# Interface mutations in a minibinder against a Panagrolaimus ubiquitin-like domain

A phenylalanine on an exposed β-strand lay at the centre of the modelled site on the target, a ubiquitin-like domain-containing protein from Panagrolaimus. All structures and binding effects were computed, not measured, and may be mistaken.

Target sequence: MTGDRPMAIGREAADLVFLEVHRYKNRFFVSVHKDSTVSDVKNMLNSVIDAEGKRMELFRQYGSHEKHSKLNDKSALTTCGFQPDNATPDRPAVVVLTFNDEDPLHVINKHRP

Starting 63-residue minibinder: QSFFNPLIEVTEDDGKPIVKIYNPGSKKKELSFPLDAFEKILKELSGKFPEKEYKAILRRLLQ

Computed backbone of the complex, before any changes:
């Protein structure tokens, strides 16, 4: 892991996954290397969200059926099923962000297209 | 000549959608502007953003 320099998104787009993170009316658009861990994504989100000591969890959202599964901190995004060809800028993969023991179904915004 | 990797938040301020762009990745909020101004801002930051990728996101949000 030698990527301490600013990311060269235009040159490495084939290795990026694009995530759309949902919490109520908030949407966060995050791009990370496909080998990044869920913990890396949580660290990025924690850097801009004032979580105030709350525990962040991320859930993969499946299709339109509102089915969710919790993402493991140590898992690489590819292990979670995210790939550059299914998590694109045009169709980012949807992830739900909860704090503490919130139910991901309660924090999703069903009225957003 | 690397692009930095911004984090983009879309939220509401007084019922109106706004966009916040955080510089570079782990920093706190840096820019805030109305969602409909986002495309213009991306053009002004060309060469510093993956403009085409983020324009696709913007157009999805504006429909």
């Amino acid at each position: 892991m030698t990527g301490d320099r600013p990311m060269a998104i235009g040159r490495e787009a084939a290795d990026l996954v694009f995530l759309e993170v949902h919490r109520y009316k908030n949407r966060f658009f995050v791009s990370v290397h496909k080998d990044s861990t869920v913990s890396d994504v949580k660290n990025m989100l924690n850097s801009v969200i004032d979580a105030e000591g709350k525990r962040m969890e991320l859930f993969r959202q499946y299709g339109s059926h509102e089915k969710h599964s919790k993402l493991n901190d140590k898992s690489a995004l590819t292990t979670c099923g995210f790939q550059p060809d299914n998590a694109t800028p045009d169709r980012p993969a949807v992830v739900v962000l909860t704090f503490n023991d919130e139910d991901p179904l309660h924090v999703i915004n069903k009225h957003r297209p | 000549q690397s692009f930095f990797n911004p984090l983009i938040e879309v939220t509401e301020d007084d019922g109106k959608p706004i966009v916040k762009i955080y510089n570079p990745g782990s920093k706190k909020k840096e820019l805030s502007f109305p969602l409909d101004a986002f495309e213009k801002i991306l053009k002004e930051l060309s060469g510093k953003f993956p403009e085409k990728e983020y324009k696709a996101i913007l157009r999805r949000l504006l429909q």

That residue, target Phe29, met both the binder's first strand and its second helix. Binder Ile8 and Val10 formed backbone hydrogen bonds with target Phe29 and Arg27, while binder Leu7 covered a hydrophobic patch of target Phe28, Val30, Met44, Leu45 and Val48. Each binder variant was compared with the parent sequence, the best design up to that point, and only gains were carried forward.

## The N-terminal loop and the Phe18 patch of the target

F3M, P6N and E53D together gave a predicted loss. Binder Phe3 had lacked a steady partner, Pro6 had grazed target Phe29, and Glu53 had rested against target Phe18 and Pro89. The shorter aspartate may have covered that patch less well, but the variant could not be placed reliably and the cause remained open.

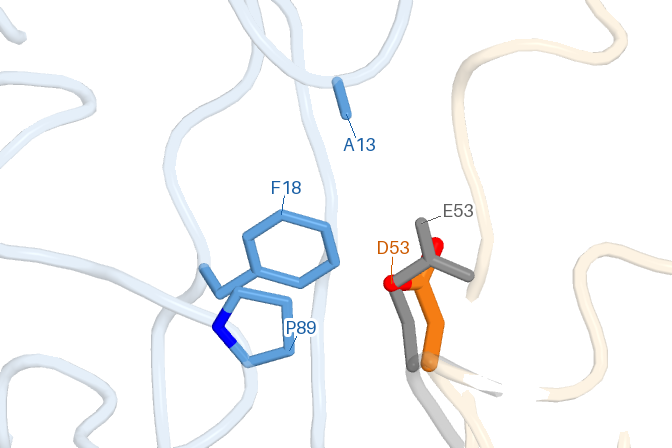
E53D is shown near target Ala13, Phe18 and Pro89, with the old side chain gray, the new one orange and target residues blue. Only one of the repeated predictions is pictured each time, with dashes for its possible hydrogen bonds; the text goes by what most predictions agree on, which may be fewer bonds.

F3L alone left predicted binding about the same. Neither side chain held a stable target contact, consistent with a peripheral position.

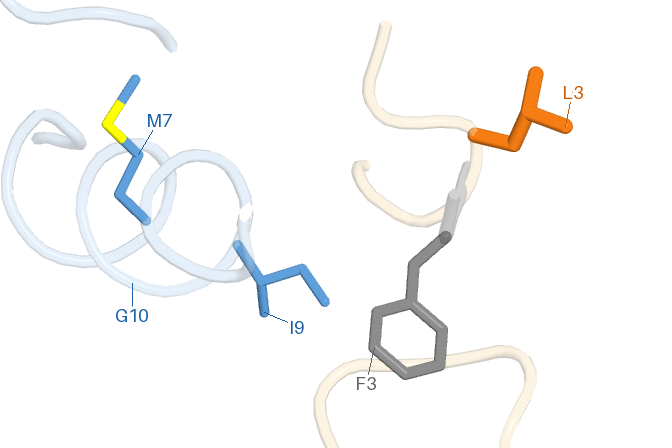
F3L is shown beside target Met7, Ile9 and Gly10.

E53F was also roughly neutral in silico and was not retained. The ring kept the contacts with target Phe18 and Pro89 and added Phe29, Val30 and Ser31. However, the binder shifted and its Ile8 stopped packing against target Phe29, possibly offsetting the wider coverage.

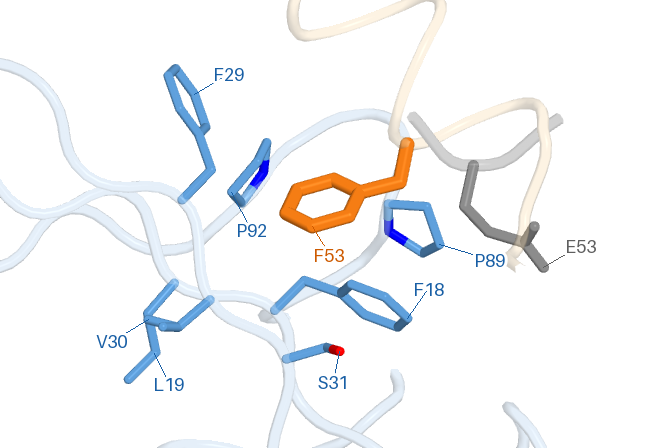
E53F is shown among target Phe18, Phe29, Val30, Ser31 and Pro89.

## The paired strands and the adjoining helix

The I8E and E12H variant was a poorer predicted binder, with no dependable placement. It put a charge where binder Ile8 had lain against target Phe29, and removed the carboxylate through which binder Glu12 had formed a salt bridge with target Lys25. Either could have been costly.

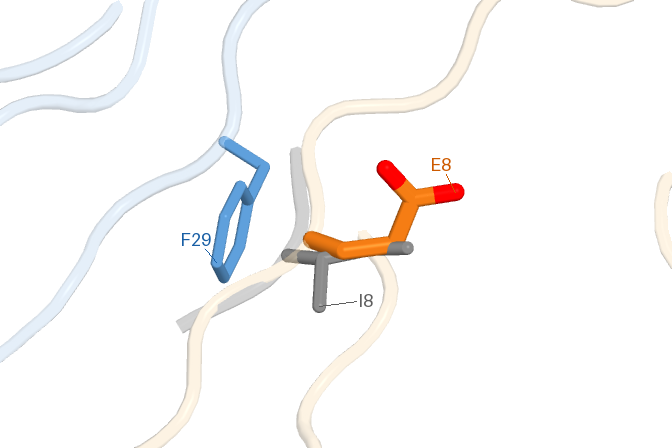
I8E is shown beside target Phe29.

E9I with E12T underperformed in silico. Binder Glu9 had leaned on target Phe28, a reasonable neighbour for isoleucine, but threonine could not reproduce the salt bridge to target Lys25. That was a plausible cause, although the complex was too uncertain to show new contacts.

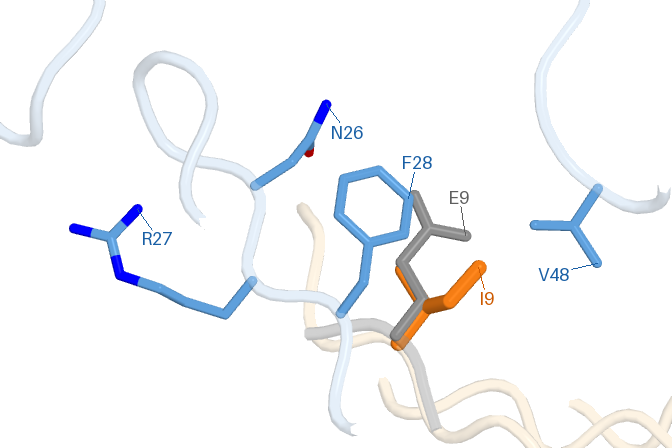
E9I is shown with target Asn26, Arg27, Phe28 and Val48.

A predicted loss followed I8Y and R60H, again without a well-defined complex. Tyrosine may have been too bulky beside target Phe29, and the shorter, mostly neutral histidine was unlikely to preserve the salt bridge from binder Arg60 to target Glu20.

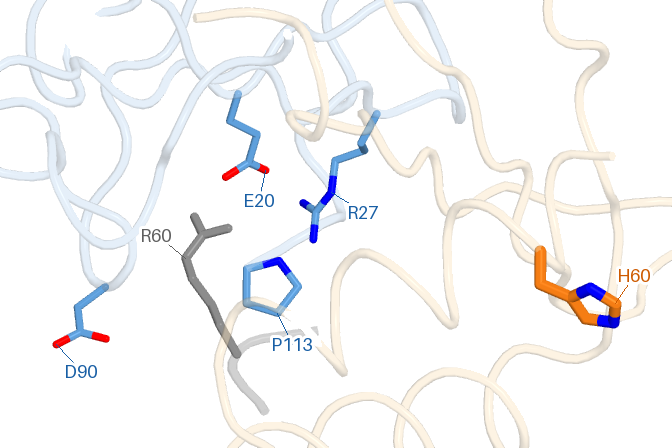
R60H is laid onto the parent's pose near target Glu20, Arg27 and Asp90.

A56G produced a predicted gain and entered the parent sequence. Alanine had pressed against target Asp90, whereas glycine only brushed Pro89 and Asp90, and binder Arg60 gained packing against target Phe29. Glycine usually destabilizes helices, but removing the methyl group may have let this one settle better against the target loop.

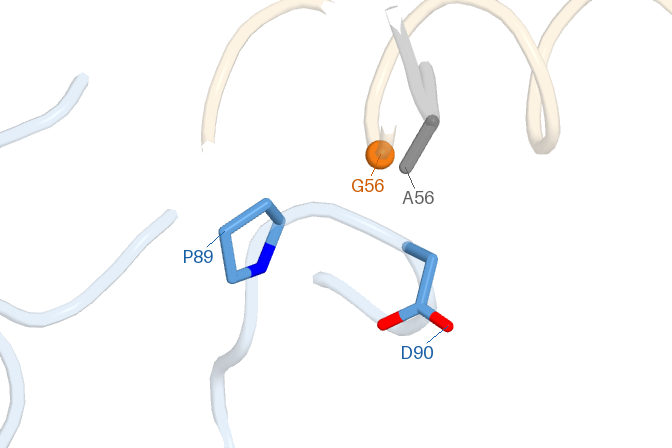
A56G is shown opposite target Pro89 and Asp90.

P6R combined with I8D caused a large predicted loss and left the binding mode unresolved. Both mutations put charges at positions that had touched target Phe29. Aspartate is also a poor strand former, so it may have weakened the backbone pairing.

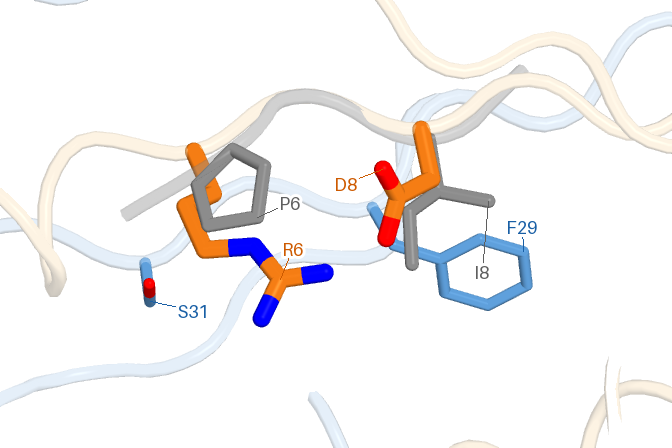
I8D and P6R are shown near target Phe29 and Ser31.

E9V outperformed the parent sequence in silico and was kept. Valine packed against target Phe28, as glutamate had, and the only new interaction was a like-charge approach of binder Arg60 to target Arg27. The benefit may have come from a compact, strand-favoring hydrophobe suiting the aromatic neighbour better than an acid.

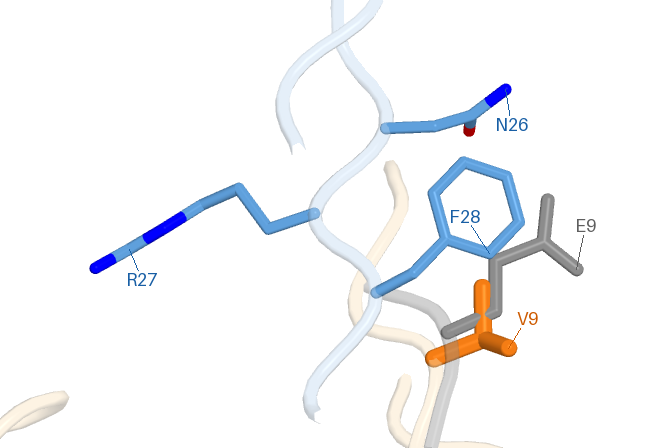
E9V is shown alongside target Asn26, Arg27 and Phe28.

## The second helix and the binder loops

The variant carrying K27A, E53D and R60K was a much poorer predicted binder. Binder Lys27 had contacted target Ser47, and binder Glu53 target Phe18. Binder Arg60 had paired with target Glu20 while lying against Asp90 and Pro92. Lysine kept the charge but lacked arginine's reach and flat guanidinium group; with no reliable model of the complex, its share of the loss was unknown.

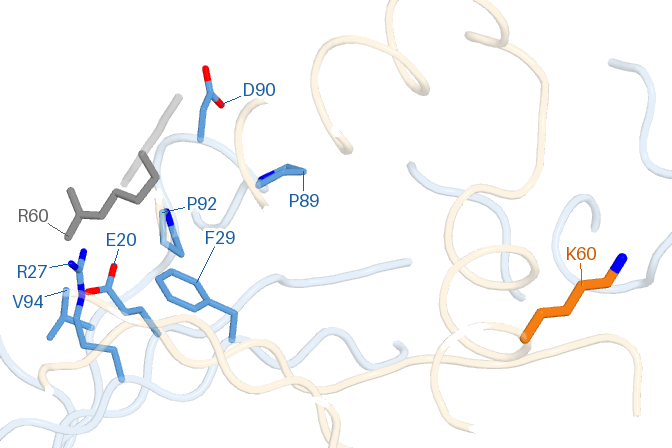
R60K is laid onto the parent's pose among target Glu20, Arg27, Phe29, Asp90 and Pro92.

P50E alone brought a large predicted loss. The proline had made no lasting target contact, but the glutamate approached target Glu12, and binder Arg60 lost its packing against target Asp90. Charge repulsion and a less constrained loop were both possible explanations.

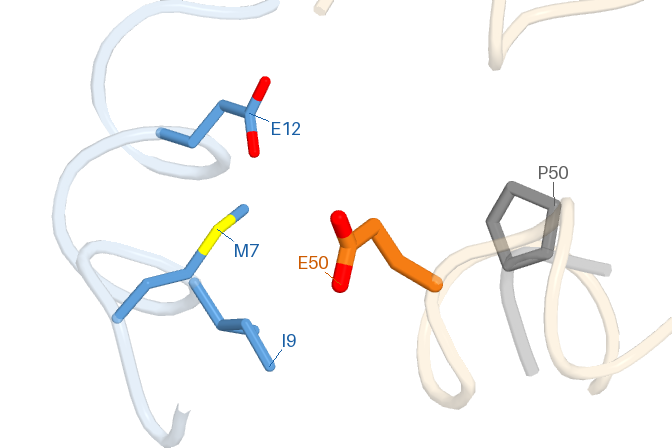
P50E is shown near target Met7, Ile9 and Glu12.

E53F, now made in a parent containing Val9 and Gly56, underperformed in silico. The ring reached only target Phe18, as glutamate had. Binder Arg60 traded packing against target Asp90 for Glu20 and moved away from Arg27, while binder Glu12 gained packing with target Lys25. These changes did not clearly explain the loss.

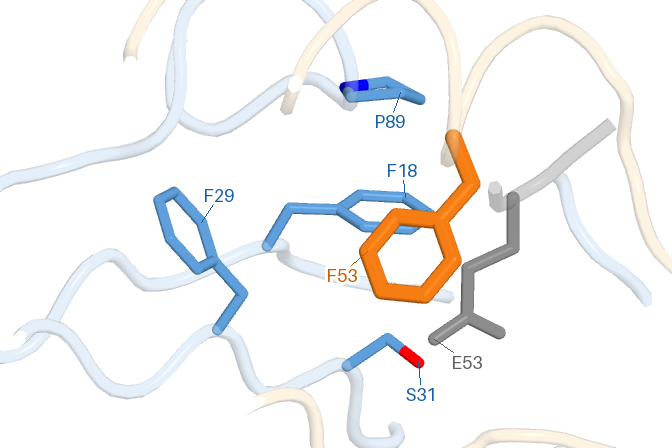
E53F is shown with target Phe18, Phe29, Ser31 and Pro89.

K27I, G56P and R60V made a much poorer predicted binder. Binder Ile27 still touched target Ser47, and Pro56 met target Phe29 and Pro92, but Val60 merely rested on target Arg27, without the Glu20 salt bridge. The binder shifted, and its Ile8 and Leu61 lost their packing against target Phe29. Proline may also have distorted the helix.

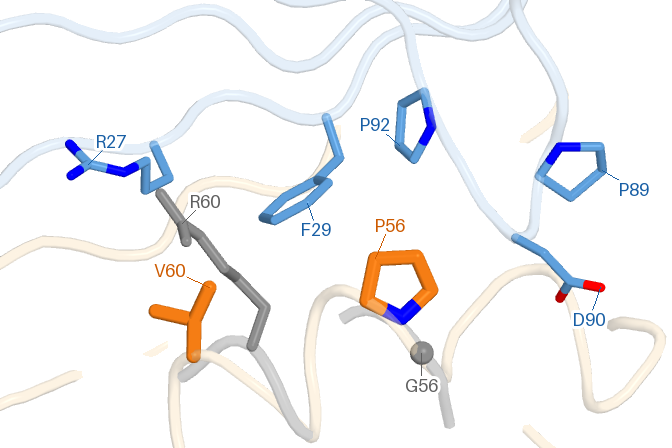
R60V and G56P are shown near target Arg27, Phe29 and Pro92, with the old binder laid onto the new pose.

A large predicted loss accompanied V9E, E53F and G56K, and no trustworthy arrangement emerged. The variant returned an acid to the neighbourhood of target Phe28 and enlarged two helix residues facing target Phe18, Pro89 and Asp90, perhaps crowding that surface.

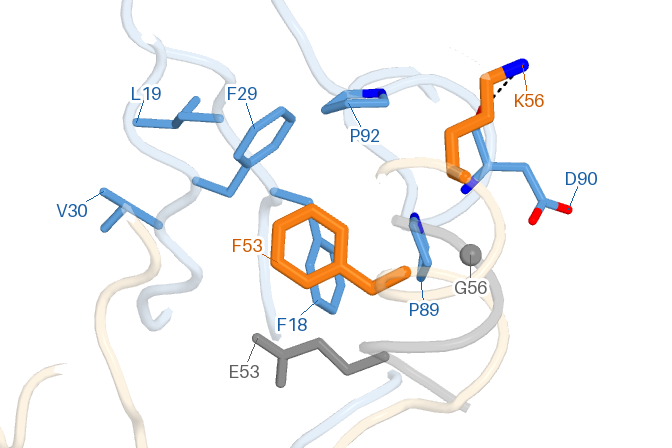
E53F and G56K are shown among target Phe18, Phe29, Pro89 and Asp90.

## The helix and strand around target Phe28 and Phe29

I57V with L61A yielded a better predicted binder, which became the parent sequence. Binder Val57 stayed against target Phe29, while Ala61 gave up leucine's contact with that ring. Binder Ala61 and Arg60 both gained backbone hydrogen bonds to target Arg27, and binder Thr11 and Glu12 gained packing against target Asn26 and Lys25, respectively. Smaller side chains may have let the helix end approach more closely, although neither mutation was tested alone.

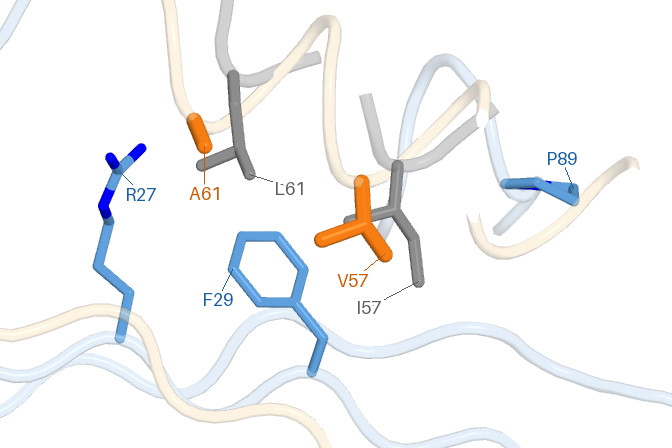
I57V and L61A are shown with target Arg27, Phe29 and Pro89.

V9I and G25A together resulted in a predicted loss. Binder Ile9 kept the contact with target Phe28 and added Val48, but binder Leu7 lost target Met44, and Ala25 lacked glycine's faint contact with target Ser47. The larger strand residue may have displaced Leu7, or alanine may have strained the loop.

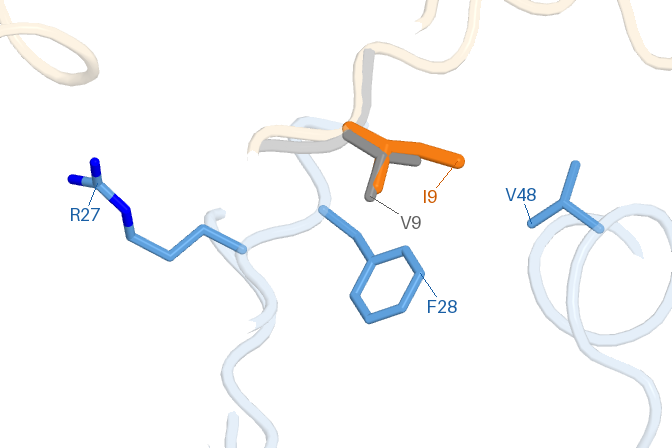
V9I is shown beside target Arg27, Phe28 and Val48.

The R59I and A61S variant underperformed in silico. Binder position 59 lost its light contact with target Asp90, and Ser61 only skimmed target Phe29. The backbone hydrogen bonds from binder positions 60 and 61 to target Arg27 disappeared, as did packing of Leu7 against target Met44 and Ile8 against target Phe29. A new contact between binder Phe4 and target Arg11 apparently did not compensate.

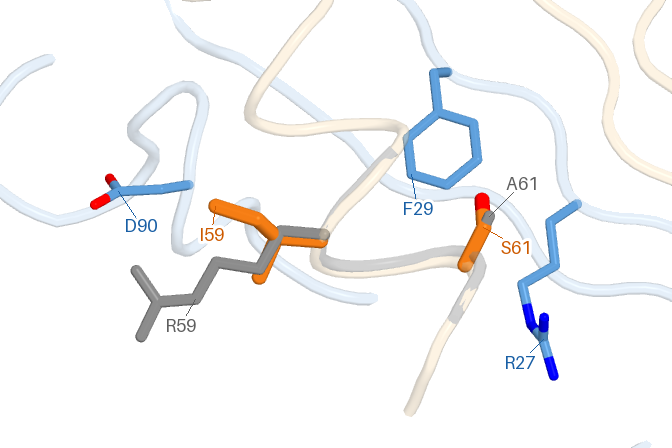
A61S and R59I are shown near target Arg27, Phe29 and Asp90.

K29R, D36E and E53F jointly gave a predicted gain and were retained. Binder positions 29 and 36 had no steady target partners before or after. Phe53 kept the contact with target Phe18 and exchanged glutamate's hydrogen bond to target Ser31 for packing against Phe29 and Val30, while binder Ile8 lost its packing against Phe29. The trimmed helix may have accommodated the ring better, but E53F alone had been neutral or unfavorable in earlier parents and could not be given sole credit.

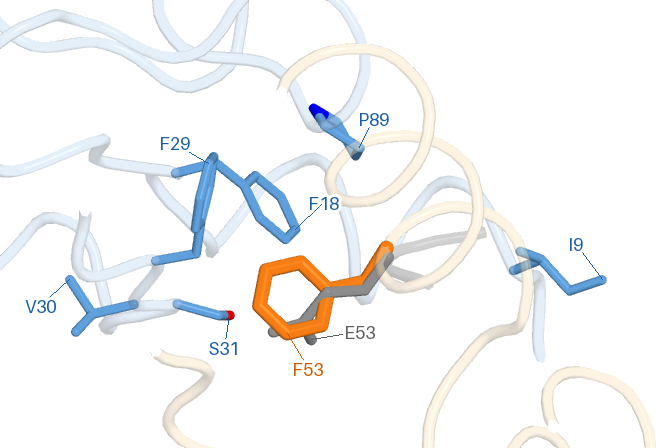
E53F is shown among target Phe18, Phe29, Val30 and Ser31.

## The complete interface

This last variant was the best overall and a far better predicted binder than the starting design. It carried E9V, K29R, D36E, E53F, A56G, I57V and L61A, and its interface was modelled with confidence.

Final sequence: QSFFNPLIVVTEDDGKPIVKIYNPGSKKRELSFPLEAFEKILKELSGKFPEKFYKGVLRRALQ

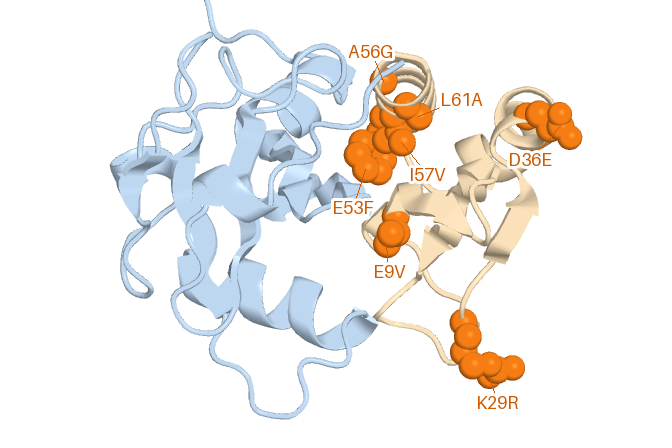
The final complex is shown with the target pale blue, the binder pale orange and side chains that differ from the start as orange spheres.

The predictions favored a binder strand paired through positions 8 and 10 with the backbone of target Phe29 and Arg27. Valine was preferred to glutamate at binder position 9, beside target Phe28. The best design also kept hydrophobic Leu7 and Tyr22 against target Val48, polar Thr11 against target Asn26, and acidic Glu12 against target Lys25.

On the binder helix, the predictions favored glycine at 56, compact residues at 57 and 61, and arginine at 60 to pair with target Glu20. Phenylalanine at 53 could cover target Phe18, Phe29 and Val30, but its value depended on context. They argued against glutamate at binder position 50 and, less certainly because the mutations came in combinations, against charged or bulky residues at 8, aspartate at 53, proline or lysine at 56, and replacement of binder Glu12 or Arg60.